Researcher: An isoleucine on a target helix sits at the heart of this site, with side chains from the binder's first and third helices gathered around it. The target is a bacterial DUF1330 domain-containing protein, and the design is a 66-residue minibinder.

Target sequence: MTSYLIGHITVKNDKLWQEYLTGVQESLIPFKSKIILRGPLVSVLTGKHEHNLVVVIEFHDQATLDNWYTSTKYQSLIPIRDKAADLVLMTY

Starting binder: SKEEELKEKIESLESMIANMKYDLEEVKGDPEFQKEDPEVQARIIKRMEEAIEEAEREVAEAKAQQ

Structure prediction before any mutation:
């Protein structure tokens, strides 16, 4: 069953954010995954939403997503991630 | 099936390569990045290029198994 990571992001430091993005893409190489949406928020049609960037990553299944998120490579990027941005990461 | 798994792996890697190449071009054209120390610029670009090369090797290996 296909699983999804959804991130809502506000970038604080563009250089660190790019370093994080490069690391994330490297970390995804061993996993069956696709980045299926990235980009700026265009508009909020209803409700409130405070972040201005979105990413959606499709994973083959939830186990693949979990294995990636807990991987040594991805975990090593978290200090850079937290300096680079405020974000919410969630799975579906 | 083994064939479906291999096809899915190739599609995943090709999608990832396209995203990495897009990011590389965006970084090279970014005025703020162009202001960085040249040594820092070269290191960041090299890391991005190495990630692309590794993913491309994975695609080639997977396609050779088809």
């Amino acid at each position: 069953m296909t699983s999804y990571l959804i991130g809502h992001i506000t970038v604080k430091n563009d250089k660190l954010w790019q370093e994080y993005l490069t690391g994330v893409q490297e970390s995804l190489i061993p996993f069956k995954s696709k980045i299926i949406l990235r980009g700026p928020l265009v508009s909020v049609l209803t409700g409130k939403h405070e972040h201005n960037l979105v990413v959606v990553i499709e994973f083959h299944d939830q186990a693949t997503l979990d294995n990636w998120y807990t991987s040594t490579k991805y975990q090593s990027l978290i200090p850079i991630r937290d300096k680079a941005a405020d974000l919410v990461l969630m799975t579906y | 099936s083994k064939e479906e798994e291999l096809k899915e792996k190739i599609e995943s890697l090709e999608s990832m390569i396209a995203n990495m190449k897009y990011d590389l071009e965006e970084v090279k054209g970014d005025p703020e990045f162009q202001k960085e120390d040249p040594e820092v610029q070269a290191r960041i670009i090299k890391r991005m290029e190495e990630a692309i090369e590794e993913a491309e090797r994975e695609v080639a290996e997977a396609k050779a198994q088809q």

How should I read the outcomes?

Modeller: The structures and the direction of every change in binding are computed predictions, with no measurement to confirm them. Each variant is built on the running best and compared with it.

Researcher: Binder Glu8, in the first helix, rests against target Lys32 and hydrogen bonds to target His60. What does Glu8 to Arg do?

Modeller: It underperforms the starting design in silico. No reliable bound arrangement emerges, so there are no new contacts to interpret, though a positive charge beside target Lys32 is plausibly unwelcome.

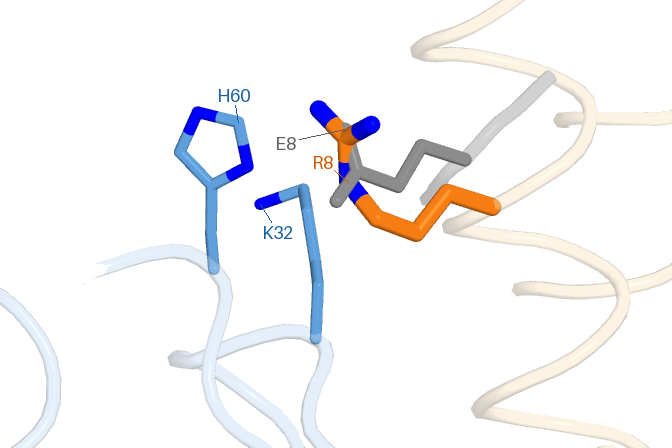
Binder Glu8 to Arg, with the old side chain in gray, the new one in orange, and target Lys32 and His60 in blue. Only one of the repeated predictions is pictured each time, with dashes for its possible hydrogen bonds; the text goes by what most predictions agree on, which may be fewer bonds.

Researcher: And Glu8 to Gly, beside those same target residues?

Modeller: Predicted affinity is about the same, and the starting design stays. Glycine only grazes target Lys32, which suggests that the glutamate's contacts are dispensable and that arginine brings a penalty of its own.

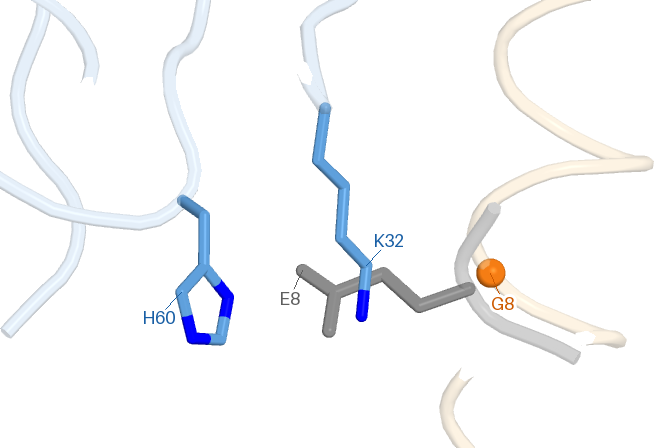
Binder Glu8 to Gly, beside target Lys32 and His60.

Researcher: Further along that helix, binder Met16 lies against target Leu28 and Ile29. How does Met16 to Leu fare?

Modeller: It outperforms the start by a wide margin in silico and becomes the running best. Leucine keeps those contacts and adds target Gln25. Nearby, binder Asn19 gains a hydrogen bond to target Arg38, and binder Met20 reaches target Ile29. A shorter, branched, less flexible side chain probably seats the helix more snugly on this hydrophobic patch.

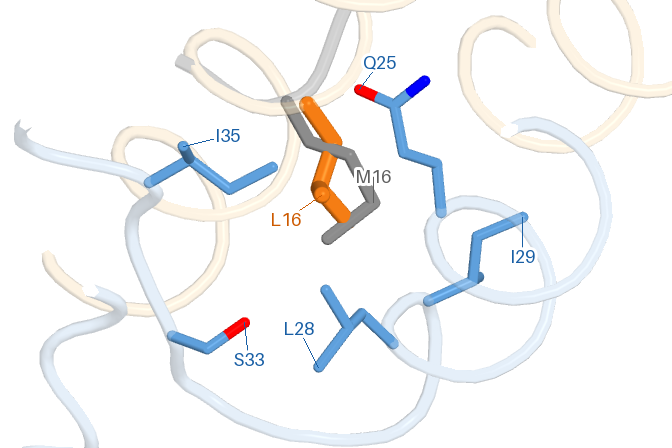
Binder Met16 to Leu, among target Gln25, Leu28, Ile29, Ser33 and Ile35.

Researcher: With Leu16 in place, binder Glu8 touches target Lys32 and His60, forming a salt bridge and a hydrogen bond respectively. What about Glu8 to Arg here?

Modeller: It is expected to reduce affinity sharply. Arginine still leans on target His60, but both polar interactions disappear. Repulsion from target Lys32, perhaps compounded by bulk, is again the likely cause.

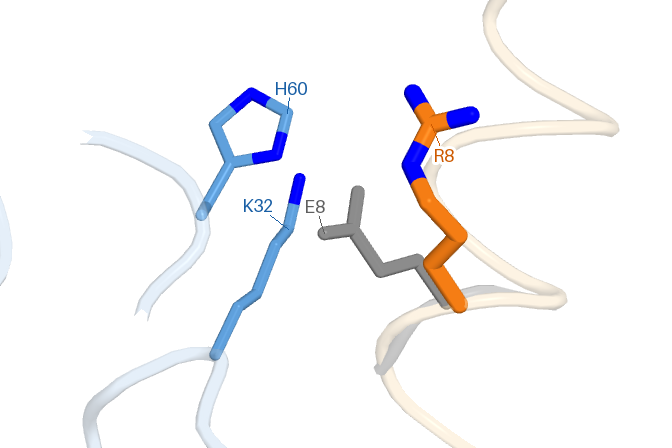
Binder Glu8 to Arg in the Leu16 design, with target Lys32 and His60.

Researcher: Binder Ala55, in the third helix, sits against target Ile29. What comes of Ala55 to Met?

Modeller: That variant underperforms heavily in silico. Methionine still meets target Ile29, but binder Met20 and Glu54 lose touch with it. Binder Met20 picks up target Thr22, while binder Ser15 and Leu16 engage target Ile35. The longer side chain may act as a wedge, shifting the binder where alanine allows a close approach.

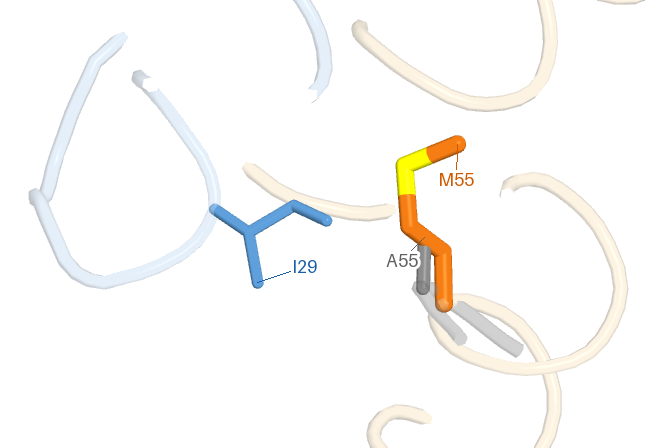
Binder Ala55 to Met, next to target Ile29.

Researcher: Binder Lys9, in the first helix, has no lasting contact with the target. What is the prediction for Lys9 to Tyr?

Modeller: The substitution is expected to enhance affinity, and it joins Leu16 in the running best. Tyrosine hydrogen bonds to the backbone of target Ile29 and lies against target Lys32, while binder Glu58 picks up contact with target Ile29. The ring probably gives the target lysine's hydrocarbon stem a surface to rest on, with the hydroxyl anchoring its tip.

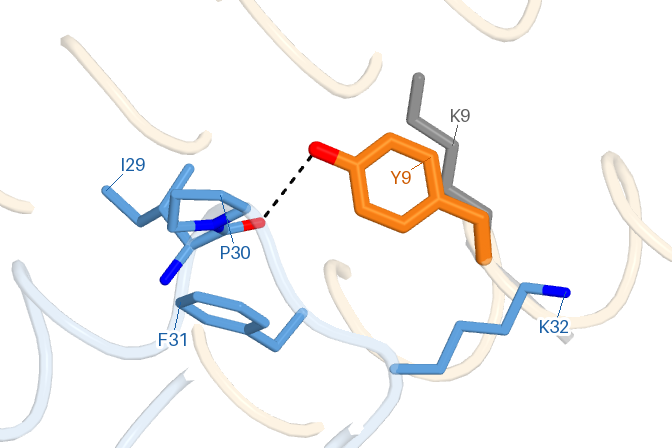
Binder Lys9 to Tyr, with target Ile29, Pro30, Phe31 and Lys32.

Researcher: In the third helix, binder Arg47 touches target Thr22 and forms a salt bridge with target Glu26, while lying near the positive target Lys73. What happens with Arg47 to Tyr?

Modeller: It comes out about level in silico, so arginine stays. Tyrosine contacts target Glu19 and Thr22 and hydrogen bonds to the backbone of target Gly23. Those contacts and the relief of repulsion may offset losing the salt bridge and some packing by binder Glu8 and Met20.

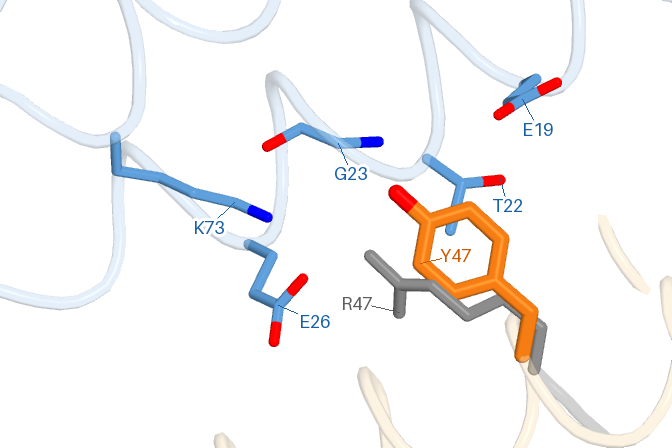
Binder Arg47 to Tyr, among target Glu19, Thr22, Gly23, Glu26 and Lys73.

Researcher: Binder Glu58, later in that helix, leans on target Ile29. Does Glu58 to Lys change anything?

Modeller: Expected affinity hardly moves, and the substitution is left behind. Lysine touches target Ile29 too, so the contact probably depends on the hydrocarbon stem both side chains share, whatever charge sits at the end.

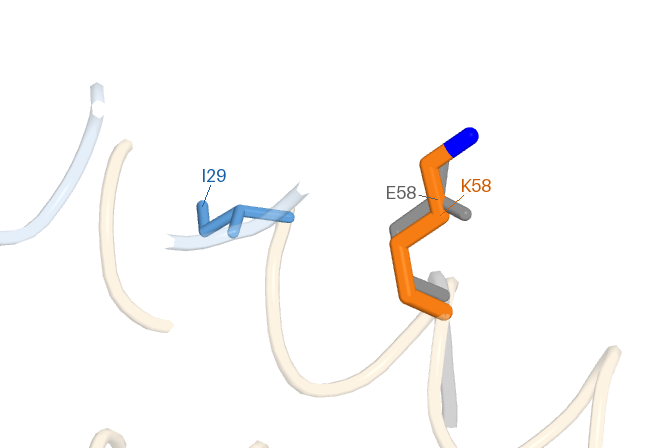
Binder Glu58 to Lys, beside target Ile29.

Researcher: Binder Asp23, in the first helix, hydrogen bonds to target Gln25 and forms a salt bridge with target Arg38. How about Asp23 to Asn?

Modeller: This is expected to reduce affinity greatly. Asparagine hydrogen bonds to target Arg38, but the salt bridge and the bond to target Gln25 are gone. Elsewhere, binder Ala51 gains target Glu26, and binder Glu8 stops packing against target His60. Since aspartate and asparagine are nearly the same size, the negative charge seems to be what matters.

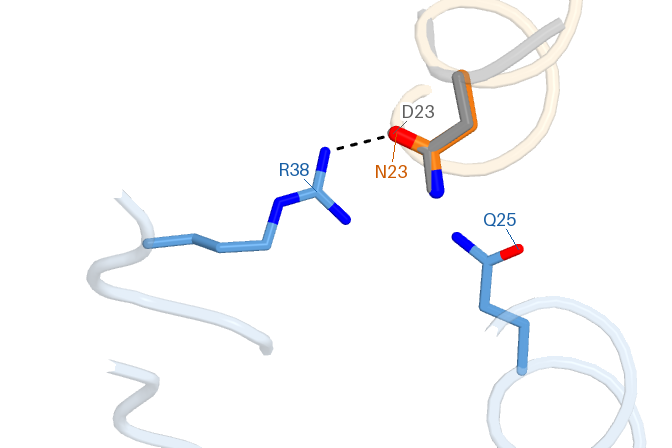
Binder Asp23 to Asn, with target Gln25 and Arg38.

Researcher: Binder Glu8 still has its salt bridge to target Lys32 and its hydrogen bond to target His60. What of Glu8 to Ser?

Modeller: It roughly matches the running best in silico and is not adopted. Serine just brushes target Lys32, and binder Ser12 loses a hydrogen bond to the backbone of target Phe31. As with glycine, a small neutral residue appears to be enough here.

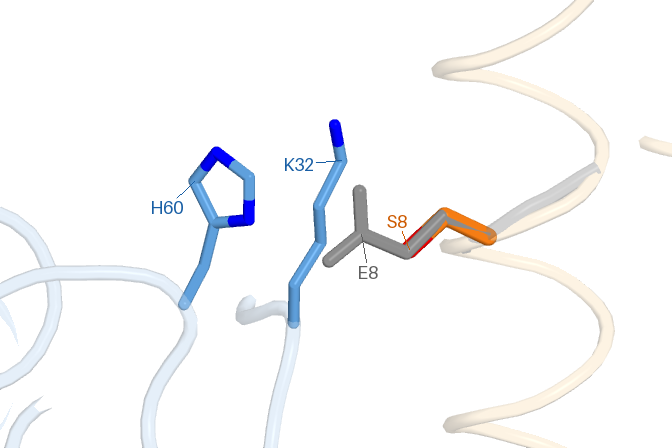
Binder Glu8 to Ser, near target Lys32 and His60.

Researcher: Binder Ala51, in the third helix, makes only glancing contact with target Thr22 and Ile29. Where does Ala51 to Val land?

Modeller: It outperforms the running best in silico and is carried forward with Tyr9 and Leu16. Valine presses against target Glu26, although binder Met20 lets go of target Ile29. The modest extra bulk probably fills space that alanine leaves open against the target helix.

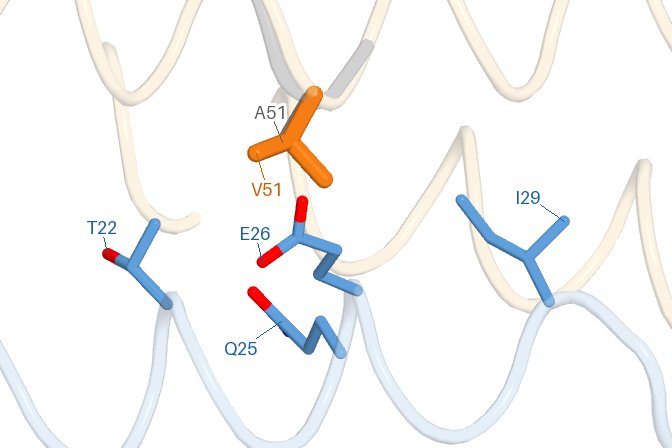
Binder Ala51 to Val, among target Thr22, Gln25, Glu26 and Ile29.

Researcher: Binder Glu36, in a loop, forms a salt bridge with target Lys15. What follows from Glu36 to Pro?

Modeller: No clear change in affinity is predicted, so glutamate remains. Proline has no persistent target contact, but binder Phe33 now meets target Asp14 and Lys15, hydrogen bonding to the latter through its own backbone. Binder Arg47 loses target Thr22. A local rearrangement may compensate for the salt bridge, or that bridge may simply be worth little.

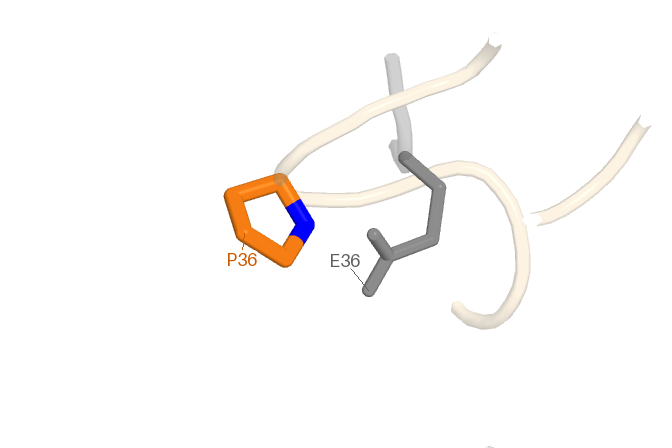
Binder Glu36 to Pro, with the old binder overlaid on the new pose and no target residue near enough to draw.

Researcher: Binder Glu54, in the third helix, touches target Ile29 and sits near target Glu26, another negative charge. How does Glu54 to Arg compare?

Modeller: The two are about even in silico, and the running best stands. Arginine keeps the contact with target Ile29 and forms a salt bridge with target Glu26. That looks attractive, but water may screen these charges enough that the pairing adds little.

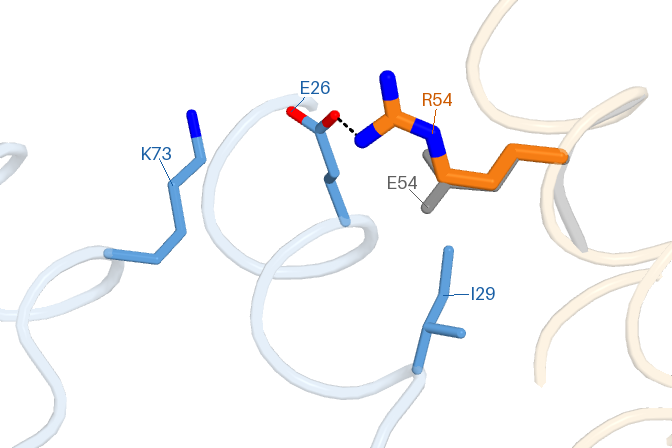
Binder Glu54 to Arg, with target Glu26, Ile29 and Lys73.

Researcher: Back in the first helix, binder Met20 rests on target Gln25. What does Met20 to Phe give?

Modeller: Much the same predicted affinity, so methionine is kept. Phenylalanine also rests on target Gln25. Binder Leu16 gains target Ile35 and binder Val51 gains target Gln25, while binder Glu8 trades target His60 for a salt bridge with target Lys32, and binder Ser12 loses its bond to target Phe31. Another large hydrophobic side chain apparently serves equally well.

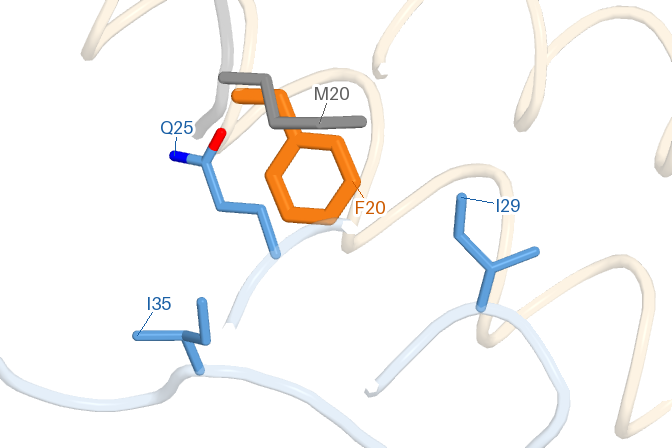
Binder Met20 to Phe, beside target Gln25, Ile29 and Ile35.

Researcher: What about binder Glu54 to Asp, shortening the side chain that touches target Ile29 near target Glu26?

Modeller: It is effectively a tie in silico, and glutamate stays. Aspartate remains near the like charge of target Glu26 and no longer reaches target Ile29, suggesting that this particular contact contributes little.

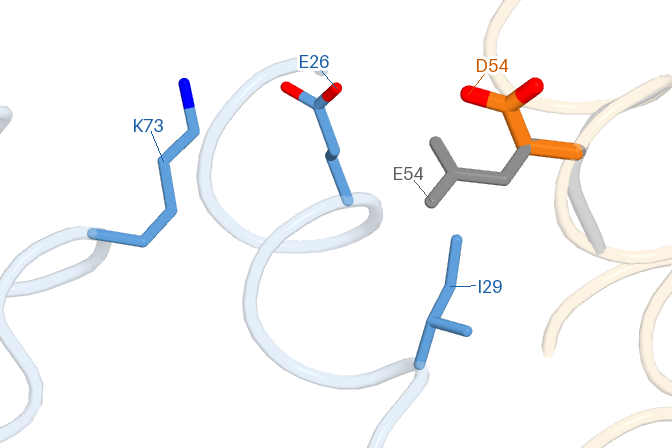
Binder Glu54 to Asp, near target Glu26, Ile29 and Lys73.

Researcher: And binder Glu54 to Leu, with those same target neighbours?

Modeller: Affinity is expected to hold steady, and the running best is unchanged. Leucine lies against target Ile29 and removes the like-charge pairing. With positive, negative and nonpolar residues all faring alike, this position seems permissive.

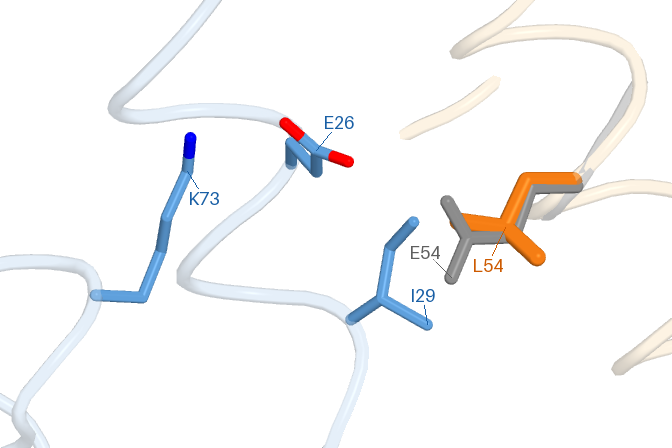
Binder Glu54 to Leu, alongside target Glu26, Ile29 and Lys73.

Researcher: Binder Leu16 nestles against target Gln25, Leu28 and Ile29. What is predicted for Leu16 to Phe?

Modeller: The variant underperforms by a large margin in silico. Its placement on the target is too uncertain to describe contacts. The rigid ring may be too big for a space that accepts methionine and favors leucine, so hydrophobicity alone is probably insufficient.

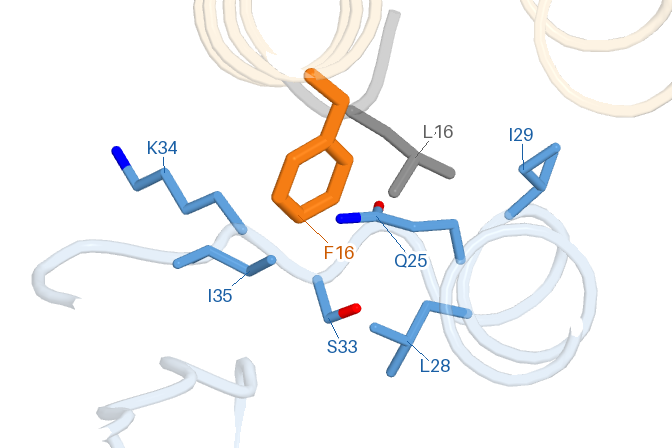
Binder Leu16 to Phe, among target Gln25, Leu28, Ile29, Ser33, Lys34 and Ile35.

Researcher: Returning to the loop's salt bridge with target Lys15, how does binder Glu36 to Tyr do?

Modeller: It performs on a par with the running best in silico and is not retained. Tyrosine lies along target Lys15, binder Met48 gains target Gln18 and Thr22, and binder Glu8 forms a salt bridge with target Lys32. Binder Glu8 and Asn19 both lose packing, however. Together with proline, this suggests that the loop needs no negative charge here.

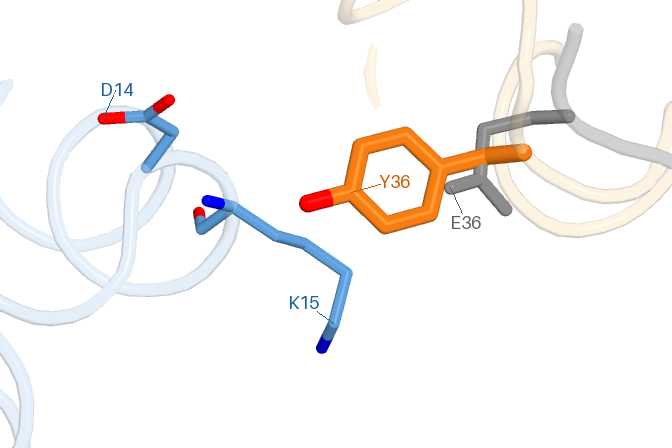
Binder Glu36 to Tyr, with target Asp14 and Lys15.

Researcher: Binder Met20 still contacts target Gln25. What about Met20 to Asn?

Modeller: That substitution is expected to reduce affinity severely. No dependable model of the complex results, so contacts cannot explain it. Since methionine and phenylalanine are both tolerated, a short polar side chain probably leaves too little nonpolar surface, whether for the interface or for the binder's own packing.

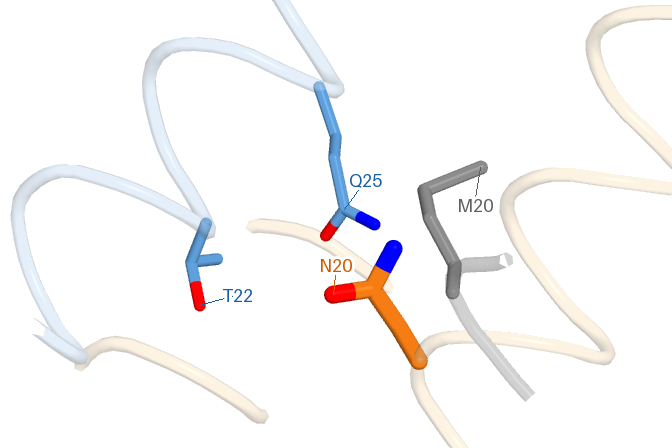
Binder Met20 to Asn, beside target Thr22 and Gln25.

Researcher: Which design is best overall?

Modeller: The one combining Lys9 to Tyr, Met16 to Leu and Ala51 to Val. It far outperforms the start in silico, and its interface is predicted with confidence.

Final binder: SKEEELKEYIESLESLIANMKYDLEEVKGDPEFQKEDPEVQARIIKRMEEVIEEAEREVAEAKAQQ

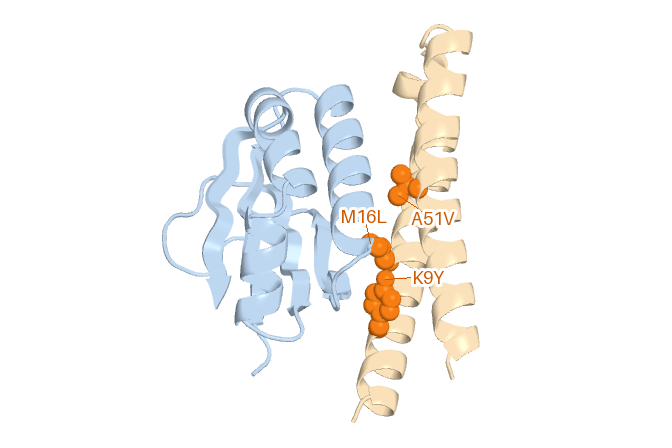
The whole final complex, with the target in pale blue, the binder in pale orange, and binder Tyr9, Leu16 and Val51 as orange spheres.

Researcher: So what does this target want from a binder?

Modeller: The predictions favor a closely fitted hydrophobic centre around target Leu28 and Ile29. On the binder, that means leucine at position 16, a large nonpolar residue such as methionine or phenylalanine at 20, and a small alanine at 55. Around that centre, they favor binder Asp23 pairing with target Arg38 and Gln25, binder Tyr9 reaching target Lys32 and the backbone of target Ile29, and binder Val51 against target Glu26.

Binder positions 36, 47, 54 and 58 tolerate the substitutions tried, and position 8 accepts small neutral residues, so a modelled salt bridge is no proof that a position matters. What the predictions disfavor in the binder is arginine at 8, a phenylalanine ring at 16, a short polar residue at 20, loss of the negative charge at 23, and a long side chain at 55.